# Reading an antibody interface with an archaeal ATP-cone domain-containing protein

The target, an ATP-cone domain-containing protein from Archaea: MATNVVKKSGEKEPFEHKKIVDSILTTGAPPDVAAQIADEVEEAVEEEVSTEQIRNMVLQKLGNIKQEWVDSWKEYEKTKGEE

The starting antibody Fv, numbered sequentially along each chain: VH: DVQLQESGPSLVKPSQTLSLTCSVTGDSVSSGVWSWIRKFPGNRLEYMGYVANGGNTYYNPSLKSRISITRDTSKNQYYLDLNSVTTEDTATYYCANSGLEYWGQGTLVTVSA VL: DIVLTQSPATLSVTPGNSVSLSCRASQSVLKFLHWYQQKSHESPRLLIKAASTLLSGIPSRFSGSGSGTDFTLSINSVETEDFGMYFCQQGVEMPLTFGGGTKLEIK

Co-folded model of the target and the binder:
Amino acid sequence: MATNVVKKSGEKEPFEHKKIVDSILTTGAPPDVAAQIADEVEEAVEEEVSTEQIRNMVLQKLGNIKQEWVDSWKEYEKTKGEE
Amino acid sequence: DVQLQESGPSLVKPSQTLSLTCSVTGDSVSSGVWSWIRKFPGNRLEYMGYVANGGNTYYNPSLKSRISITRDTSKNQYYLDLNSVTTEDTATYYCANSGLEYWGQGTLVTVSA
Amino acid sequence: DIVLTQSPATLSVTPGNSVSLSCRASQSVLKFLHWYQQKSHESPRLLIKAASTLLSGIPSRFSGSGSGTDFTLSINSVETEDFGMYFCQQGVEMPLTFGGGTKLEIK
């Protein structure tokens, strides 16, 4: 499926399952959790999705398991200035 | 399909560094999660750690900073270094991908004087 | 660390009969509980992920159930190739941990 991700800048790029996994791992979440969430997000998105929509889906799913990972994700965002 | 294969010495002396290589085909070690697991005599499995995107690592605290996991993306390999080994480190060592779906065949490492 | 306790330690069965293997977690692992088979001199083989999802190529006589702290692997009509070790593994918290195993052997 050729799903595109629209970044905040307006730039488009292909949806990549591995990129979502990598982002979740930065929170300290285990690989199994990261993979499961990425699978669920991939199944839920349509042909075009924004990075903000992906972020919101990921954070909701992380928060359903462990709020500490959500907090860590938001702290990472402050240091990177993106997504 | 992803294939993994461990290589390295089968005998290591106490106090030395155990060094193993995992060679990967069918996927790139440049992304994803690449793990090391060991199985002690008596069938106890221990998750040792991983290396992931950007060279980020996780190490089991039980290994007390004796462990290092690195990768070489140009060779599509990743590595285990375990420092200051003792006979208690005698085990079969496995490499495995993310999700632990594909495992190498395992390599027995004996730590003995 | 989350401790996984498998029971029984050894299960002797005549081929054709059905068995159930138990895995109990010291705290909830939600659905992040996985089952592996390991035969002598082989690497572990993932059978079931996320408590109940059977991997492609695994015979349908294998099934998994449970959530939270109590999990079961069931083998309906055991075949001779099924004998070996079975391990559960939790994926909800680092370090990932494994159960002590159940040995399935011929009666």

Every structure and binding verdict here comes from computation rather than experiment.

## CDR-H1, CDR-H2 and the light-chain loops

VH V33, in CDR-H1, rests against target L25 and P31. With VH V33K, does the binder become less sticky?

Prediction: yes, far less sticky. No reliable bound arrangement emerges, probably because a long, charged lysine suits this nonpolar patch poorly. The starting design remains the incumbent, the best so far.

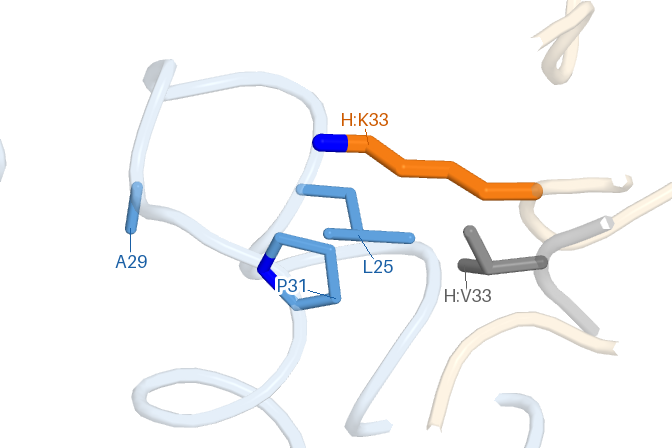
VH V33K beside target L25, A29 and P31, with the old side chain gray, the new one orange and target residues blue. Dashes in these pictures mark polar contacts in a single prediction; the text goes by what most predictions agree on, which may be fewer bonds.

VH N53 hydrogen-bonds to target D22, VL L30 leans on target I65, and VL G91, in CDR-L3, grazes target P30, D32 and V33. Would VH N53L/VL L30G/VL G91Y be preferred over the incumbent?

Prediction: no, the incumbent binds better. The mutant cannot be placed with confidence. It removes a polar group, strips a hydrophobic side chain and adds bulk, and any of these could be responsible.

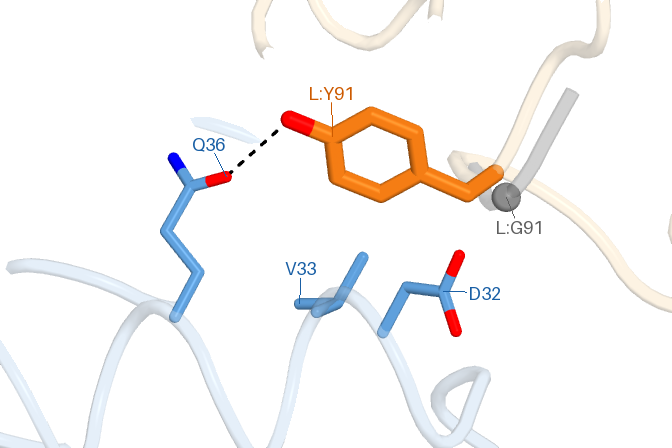
VL G91Y with target D32, V33 and Q36.

Would swapping VH N53, the CDR-H2 partner of target D22, for arginine in VH N53R improve our hit?

Prediction: no, it is a lateral change, and the incumbent stays. Arginine lies against D22 but forms neither the old hydrogen bond nor a salt bridge. Opposite charges nearby do not guarantee a pairing.

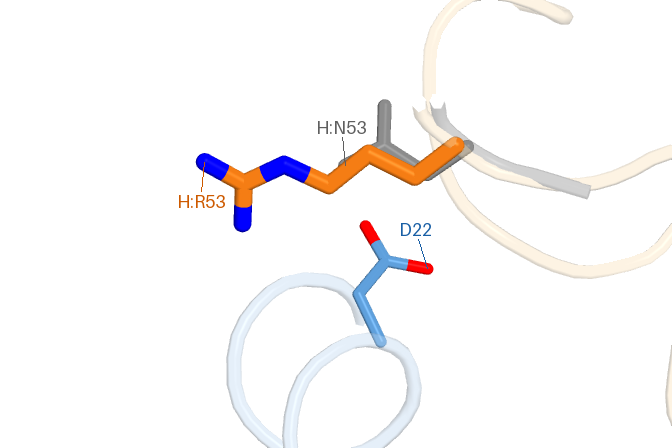
VH N53R with target D22.

## Around target D32

VL H34, in CDR-L1, touches and hydrogen-bonds to target D32. If we introduce VL H34K, does binding go down?

Prediction: no, it rises sharply, and this mutant becomes the incumbent. Lysine forms a salt bridge with D32, and VH S31 gains a hydrogen bond to target K18. A full positive charge probably complements the aspartate better than a mostly neutral histidine.

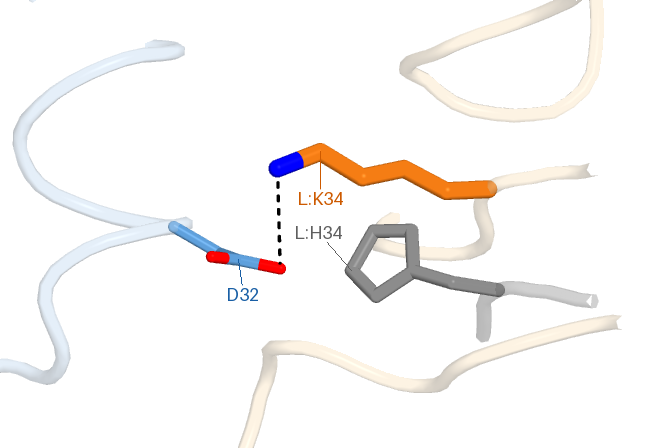
VL H34K with target D32.

VL G91 only skims target P30, D32 and V33. With VL G91Y alone, does the binder become less sticky?

Prediction: yes, less sticky, so the mutation is dropped. Tyrosine meets D32, and VL E93 pairs with target K66. However, VL Q89 loses its hydrogen bond to D32, VL F32 leaves target Q36, and VH S31 releases target K18. In these surroundings, the ring seems to disturb its neighbors.

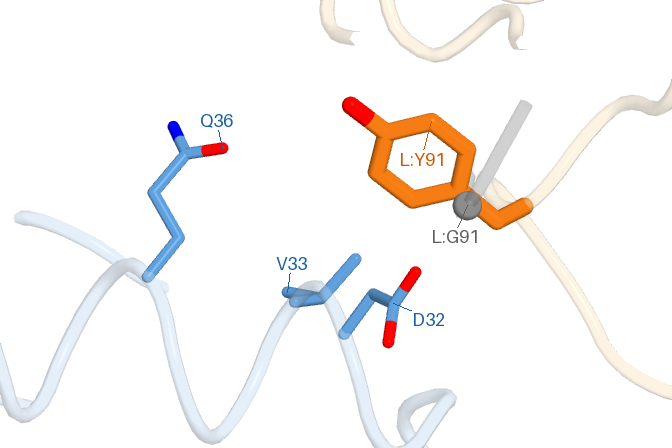
VL G91Y alongside target D32, V33 and Q36.

VH S28 brushes target K18, while VL G91 sits near target D32. Would VH S28R/VL G91D engage the target better than the incumbent?

Prediction: no, the incumbent binds better. The arginine finds no lasting partner, the new aspartate presses close to D32, and the VL Q89 and VH S31 hydrogen bonds disappear. Repulsion between the acids is a plausible cause, though the arginine may contribute.

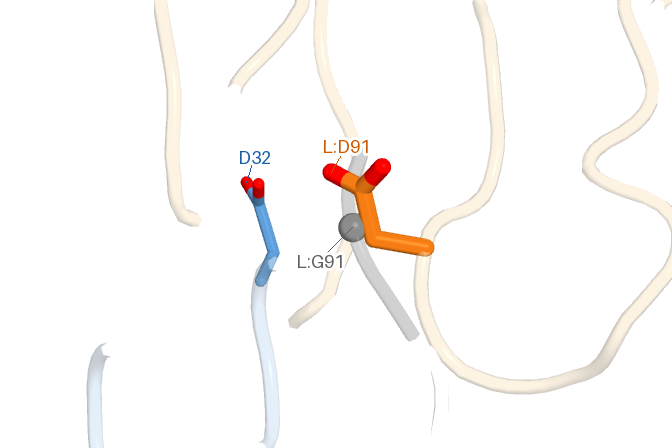
VL G91D with target D32.

## The heavy-chain loops and their light-chain neighbors

Neither VH N56 in CDR-H2 nor VH S98 in CDR-H3 keeps steady contact with the target. Would switching to VH N56R/S98T improve our hit?

Prediction: yes, an improvement, and both mutations join the incumbent. Arginine hydrogen-bonds to the backbone of target L25 and lies against T26, while threonine lightly touches target V21 and A35. The longer reach of arginine may help, but the two mutations cannot be credited separately.

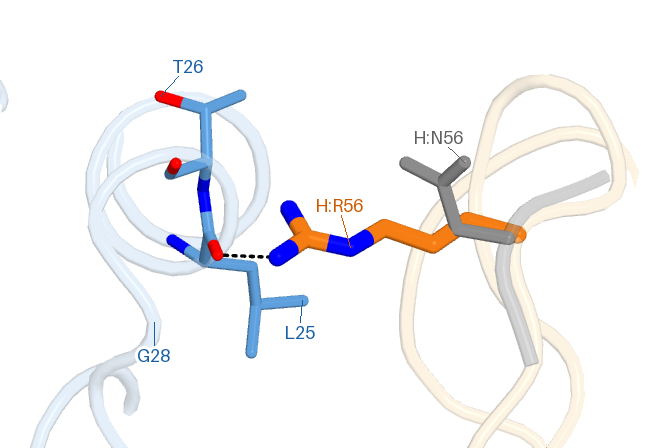
VH N56R with target L25, T26 and G28.

VH V33 covers target L25 and P31, VH G54 has no regular partner, and VL G91 skims the target around D32. If we introduce VH V33A/VH G54N/VL G91Y, does binding go down?

Prediction: no, it holds about steady, and the incumbent stays. Alanine keeps the valine's contacts, and asparagine adds none. Tyrosine now spans target D32, V33 and Q36, hydrogen-bonding to Q36, while VH T98 reaches P31. Lost hydrogen bonds from VH S28 and S31 to target K18 may offset these gains.

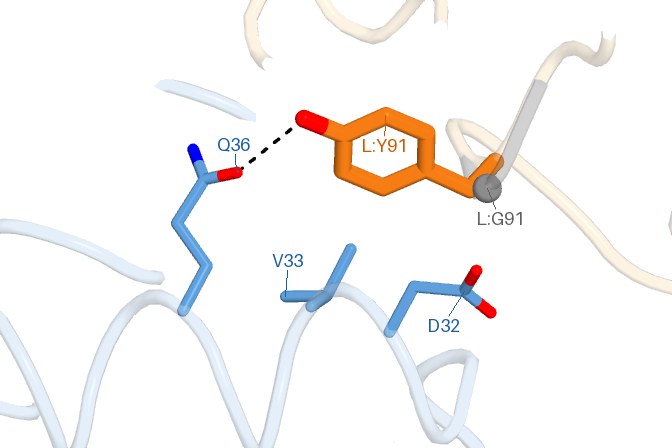
VL G91Y near target D32, V33 and Q36.

VH Y50 sits against target P31, and VL F32 against target V33, Q36 and I65. With VH Y50F/VL F32I, does the binder become less sticky?

Prediction: no, about equally sticky, and neither mutation is kept. Phenylalanine still meets P31, suggesting that the tyrosine hydroxyl matters little. Isoleucine trades the old ring's contacts for target D32 at no evident net cost.

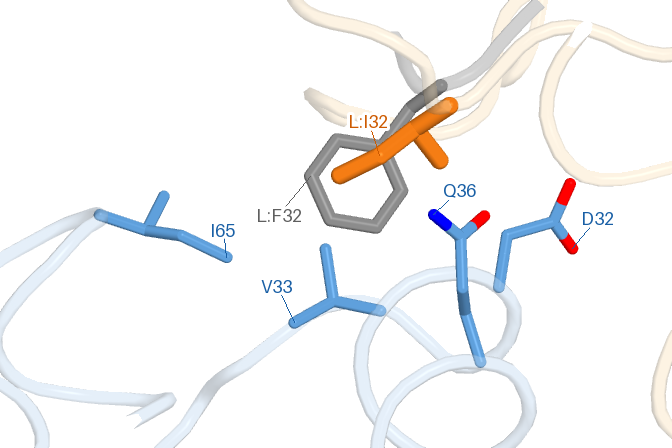
VL F32I with target D32, V33, Q36 and I65.

VH R56 holds target L25 and T26, framework residue VL K49 forms a salt bridge with target D39, and VL L96 touches target D32. Would VH R56G/VL K49L/VL L96F be preferred?

Prediction: no, the incumbent binds far better. Glycine loses the arginine's hold, and leucine cannot pair with D39. Phenylalanine spreads over target P30, P31 and D32, while VL M94 loses P31. Either the missing polar contacts or crowding could explain the drop.

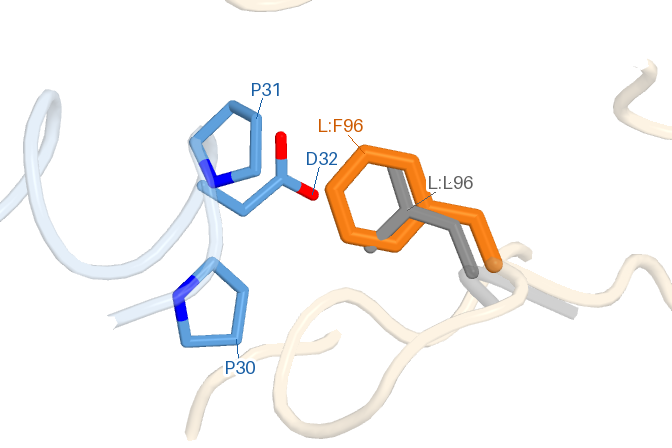
VL L96F with target P30, P31 and D32.

## CDR-H1 and CDR-L3

VH S31 hydrogen-bonds to target K18 through backbone and side chain, and VL V92 grazes target P30, V33 and W69. Would switching to VH S31T/VL V92I improve our hit?

Prediction: no, a lateral change that leaves the incumbent in place. Threonine retains a hydroxyl and the same bonds, and isoleucine adds only a faint touch on target I65. The chemistry hardly changes.

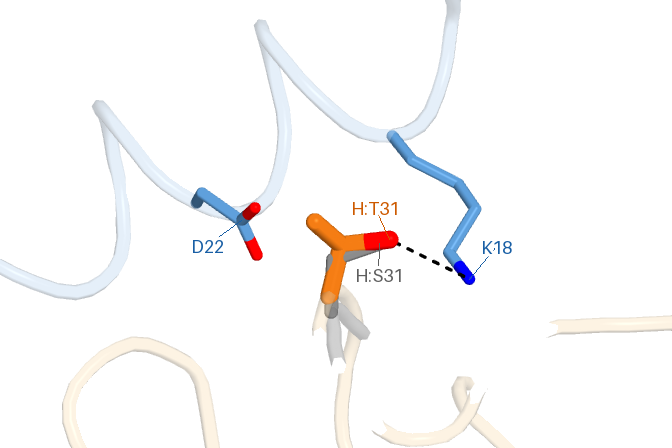
VH S31T with target K18 and D22.

VH S31 bonds to target K18, VL F32 covers target V33, Q36 and I65, and VL G91 borders target D32. If we introduce VH S31A/VL F32I/VL G91D, does binding go down?

Prediction: yes, steeply, and the incumbent stays. Alanine lets go of K18, isoleucine keeps only I65, and aspartate again approaches the like charge of D32. VH S28 and N53 also lose contacts. Repulsion and a loosened CDR-H1 probably compound each other.

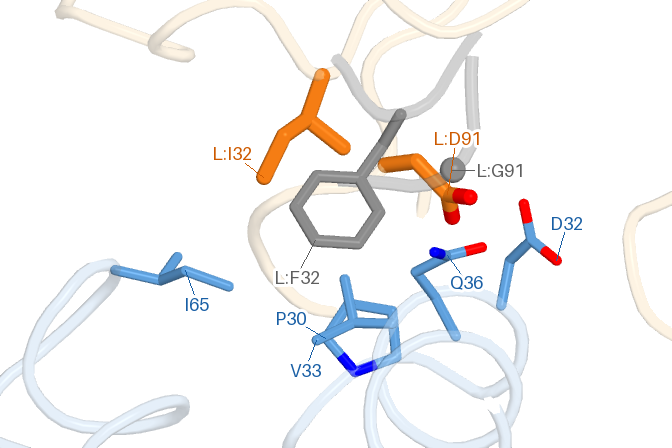
VL F32I/G91D with target P30, D32, V33, Q36 and I65.

VH A52 brushes target L25, VL K49 pairs with target D39, and VL G91 lies beside target D32. With VH A52L/VL K49H/VL G91H, does the binder become less sticky?

Prediction: yes, far less sticky, so all are discarded. Without a trustworthy complex, contacts cannot explain the result. Enlarging small residues and weakening the charge opposite D39 are both suspects.

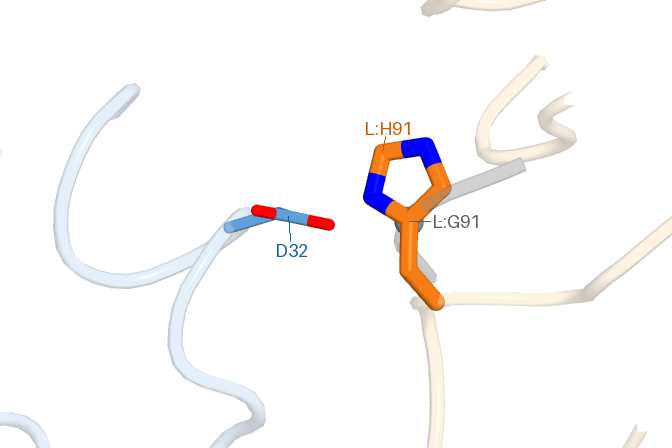
VL G91H with target D32.

VL G91 still makes only glancing contact with target P30, D32 and V33. Would VL G91Y alone be preferred now that the incumbent carries VH N56R/S98T?

Prediction: no, the incumbent binds far better. Tyrosine touches D32 and hydrogen-bonds to target Q36, and VL E93 pairs with target K66. Yet VH S28, S31 and G32 lose backbone hydrogen bonds to target K18 and D22. The ring may shift the whole binder at CDR-H1's expense.

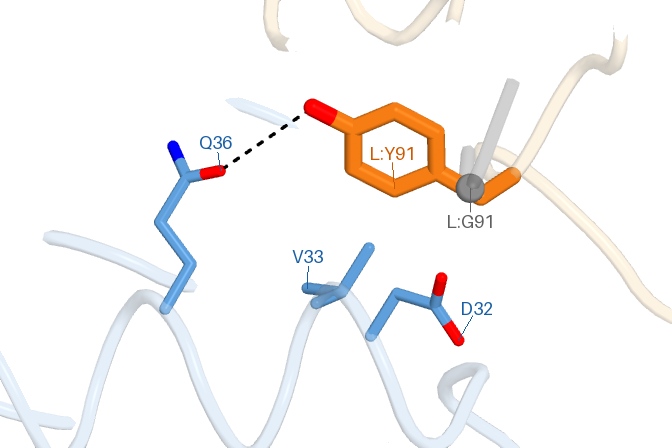
VL G91Y next to target D32, V33 and Q36.

## The light-chain face and its surroundings

VH V33 meets target L25 and P31, VL F32 meets target V33, Q36 and I65, and VL G91 skirts target D32. Would switching to VH V33A/VL F32L/VL G91Y improve our hit?

Prediction: yes, an improvement, and the whole set enters the incumbent. Alanine keeps L25 and P31, while leucine retains only I65. Tyrosine takes over target V33 and Q36, hydrogen-bonds to Q36 and covers D32. VH T98 settles against P31 and VL K34 against D32, although VH S28 and S31 lose their hydrogen bonds to target K18. Since tyrosine alone was unfavorable, the smaller residues probably let it seat properly; neither companion was tested alone.

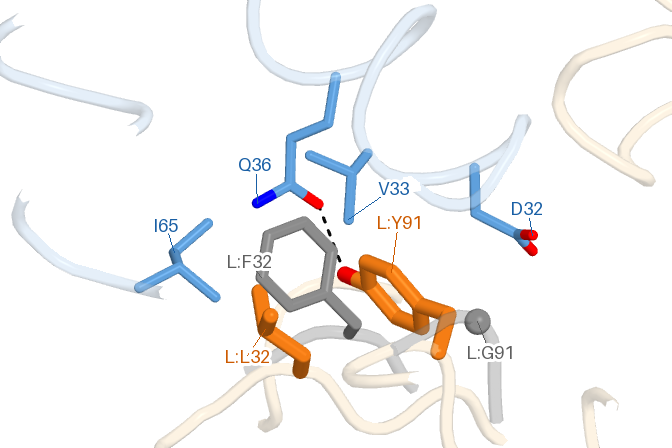
VL F32L/G91Y with target D32, V33, Q36 and I65.

VL L32 touches target I65, VL A50 grazes target Q36, and VL Y91 spans target D32, V33 and Q36. If we introduce VL L32R/A50F/Y91K, does binding go down?

Prediction: yes, it drops sharply, and the incumbent stays. All the new side chains reach Q36, and many old contacts survive, so contacts alone do not explain the loss. Lysine forms no salt bridge with D32, and crowding or excess positive charge near VL K34 may be costly.

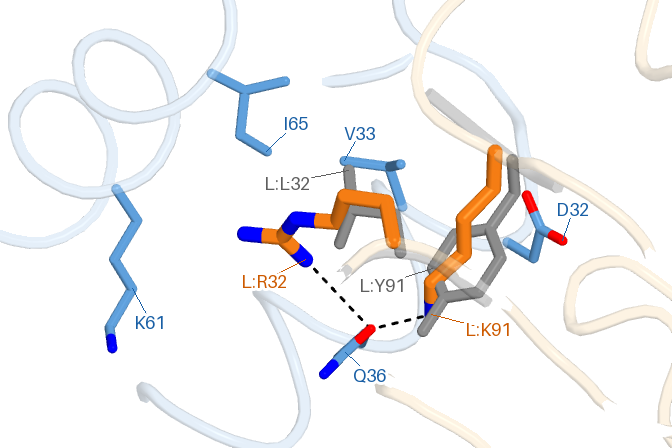
VL L32R/Y91K with target D32, V33, Q36, K61 and I65.

VH S31 now rests against target K18 and hydrogen-bonds to D22, while VL V92 skims target P30, I65 and W69. With VH S31N/VL V92T, does the binder become less sticky?

Prediction: no, about equally sticky, and the incumbent is retained. Asparagine reproduces the serine's contacts, as a small polar residue might, and threonine gives up only a faint touch on I65.

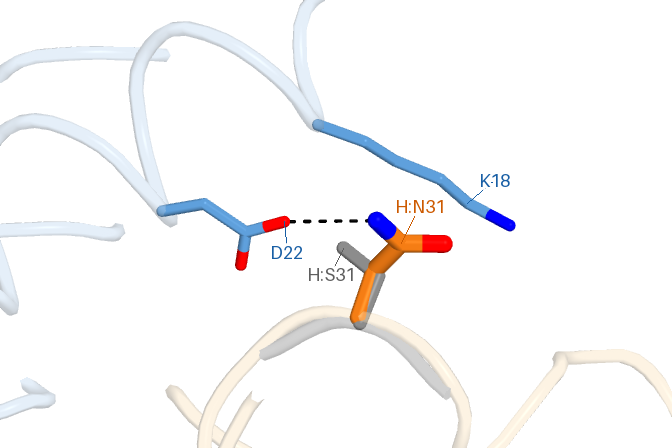
VH S31N with target K18 and D22.

VH A52 and VL E93 lightly touch target L25 and P30, respectively, and VL L96 meets target D32. Would VH A52L/VL E93L/VL L96Y be preferred?

Prediction: no, the incumbent binds far better. VH L52 reaches L25 as VH A33 loses it, and VL L93 finds no partner. Tyrosine shifts onto target P30 and P31. VH G99 gains a backbone hydrogen bond to D32, but VL Q89 loses its own, and VH S31 leaves target K18. The added bulk seems to displace existing contacts.

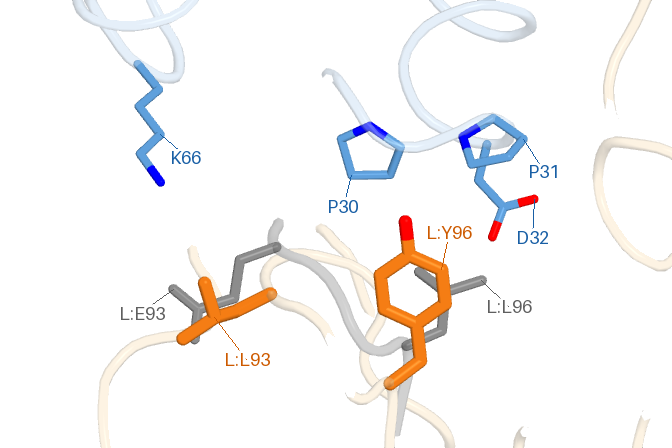
VL E93L/L96Y with target P30, P31, D32 and K66.

## What the target wants from a binder

The best design overall carries VH V33A/N56R/S98T and VL F32L/H34K/G91Y. It has a confidently modelled interface and is predicted to bind far better than the start.

Its sequence: VH: DVQLQESGPSLVKPSQTLSLTCSVTGDSVSSGAWSWIRKFPGNRLEYMGYVANGGRTYYNPSLKSRISITRDTSKNQYYLDLNSVTTEDTATYYCANTGLEYWGQGTLVTVSA VL: DIVLTQSPATLSVTPGNSVSLSCRASQSVLKLLKWYQQKSHESPRLLIKAASTLLSGIPSRFSGSGSGTDFTLSINSVETEDFGMYFCQQYVEMPLTFGGGTKLEIK

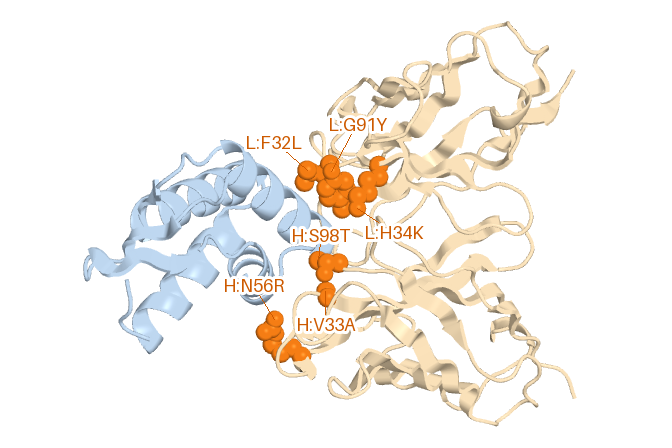
The whole final complex, with the target pale blue, the binder pale orange and side chains that differ from the start as orange spheres.

The predictions most clearly favor lysine at VL 34 opposite target D32, supported by a hydrogen bond from VL Q89. Further salt bridges join VL K49 to target D39 and VH D27 to target K18. Small polar side chains suit VH 31, near target K18 and D22. VH R56 and T98 were favored as a pair, although the arginine is not among the final model's main contacts.

Nonpolar surfaces carry much of the rest: a small side chain at VH 33 for target L25 and P31, an aromatic ring at VH 50 for P31, VL M94 for P30 and P31, and leucines at VL 30 and 32 for I65. Tyrosine at VL 91 is favored only together with VH A33 and VL L32.

The predictions argue against lysine at VH 33, an acid beside target D32, and tyrosine at VL 91 on its own. Leucine at VH 52, rings at VL 96 and replacements for VL K49 also call for caution, though each appeared only alongside other mutations.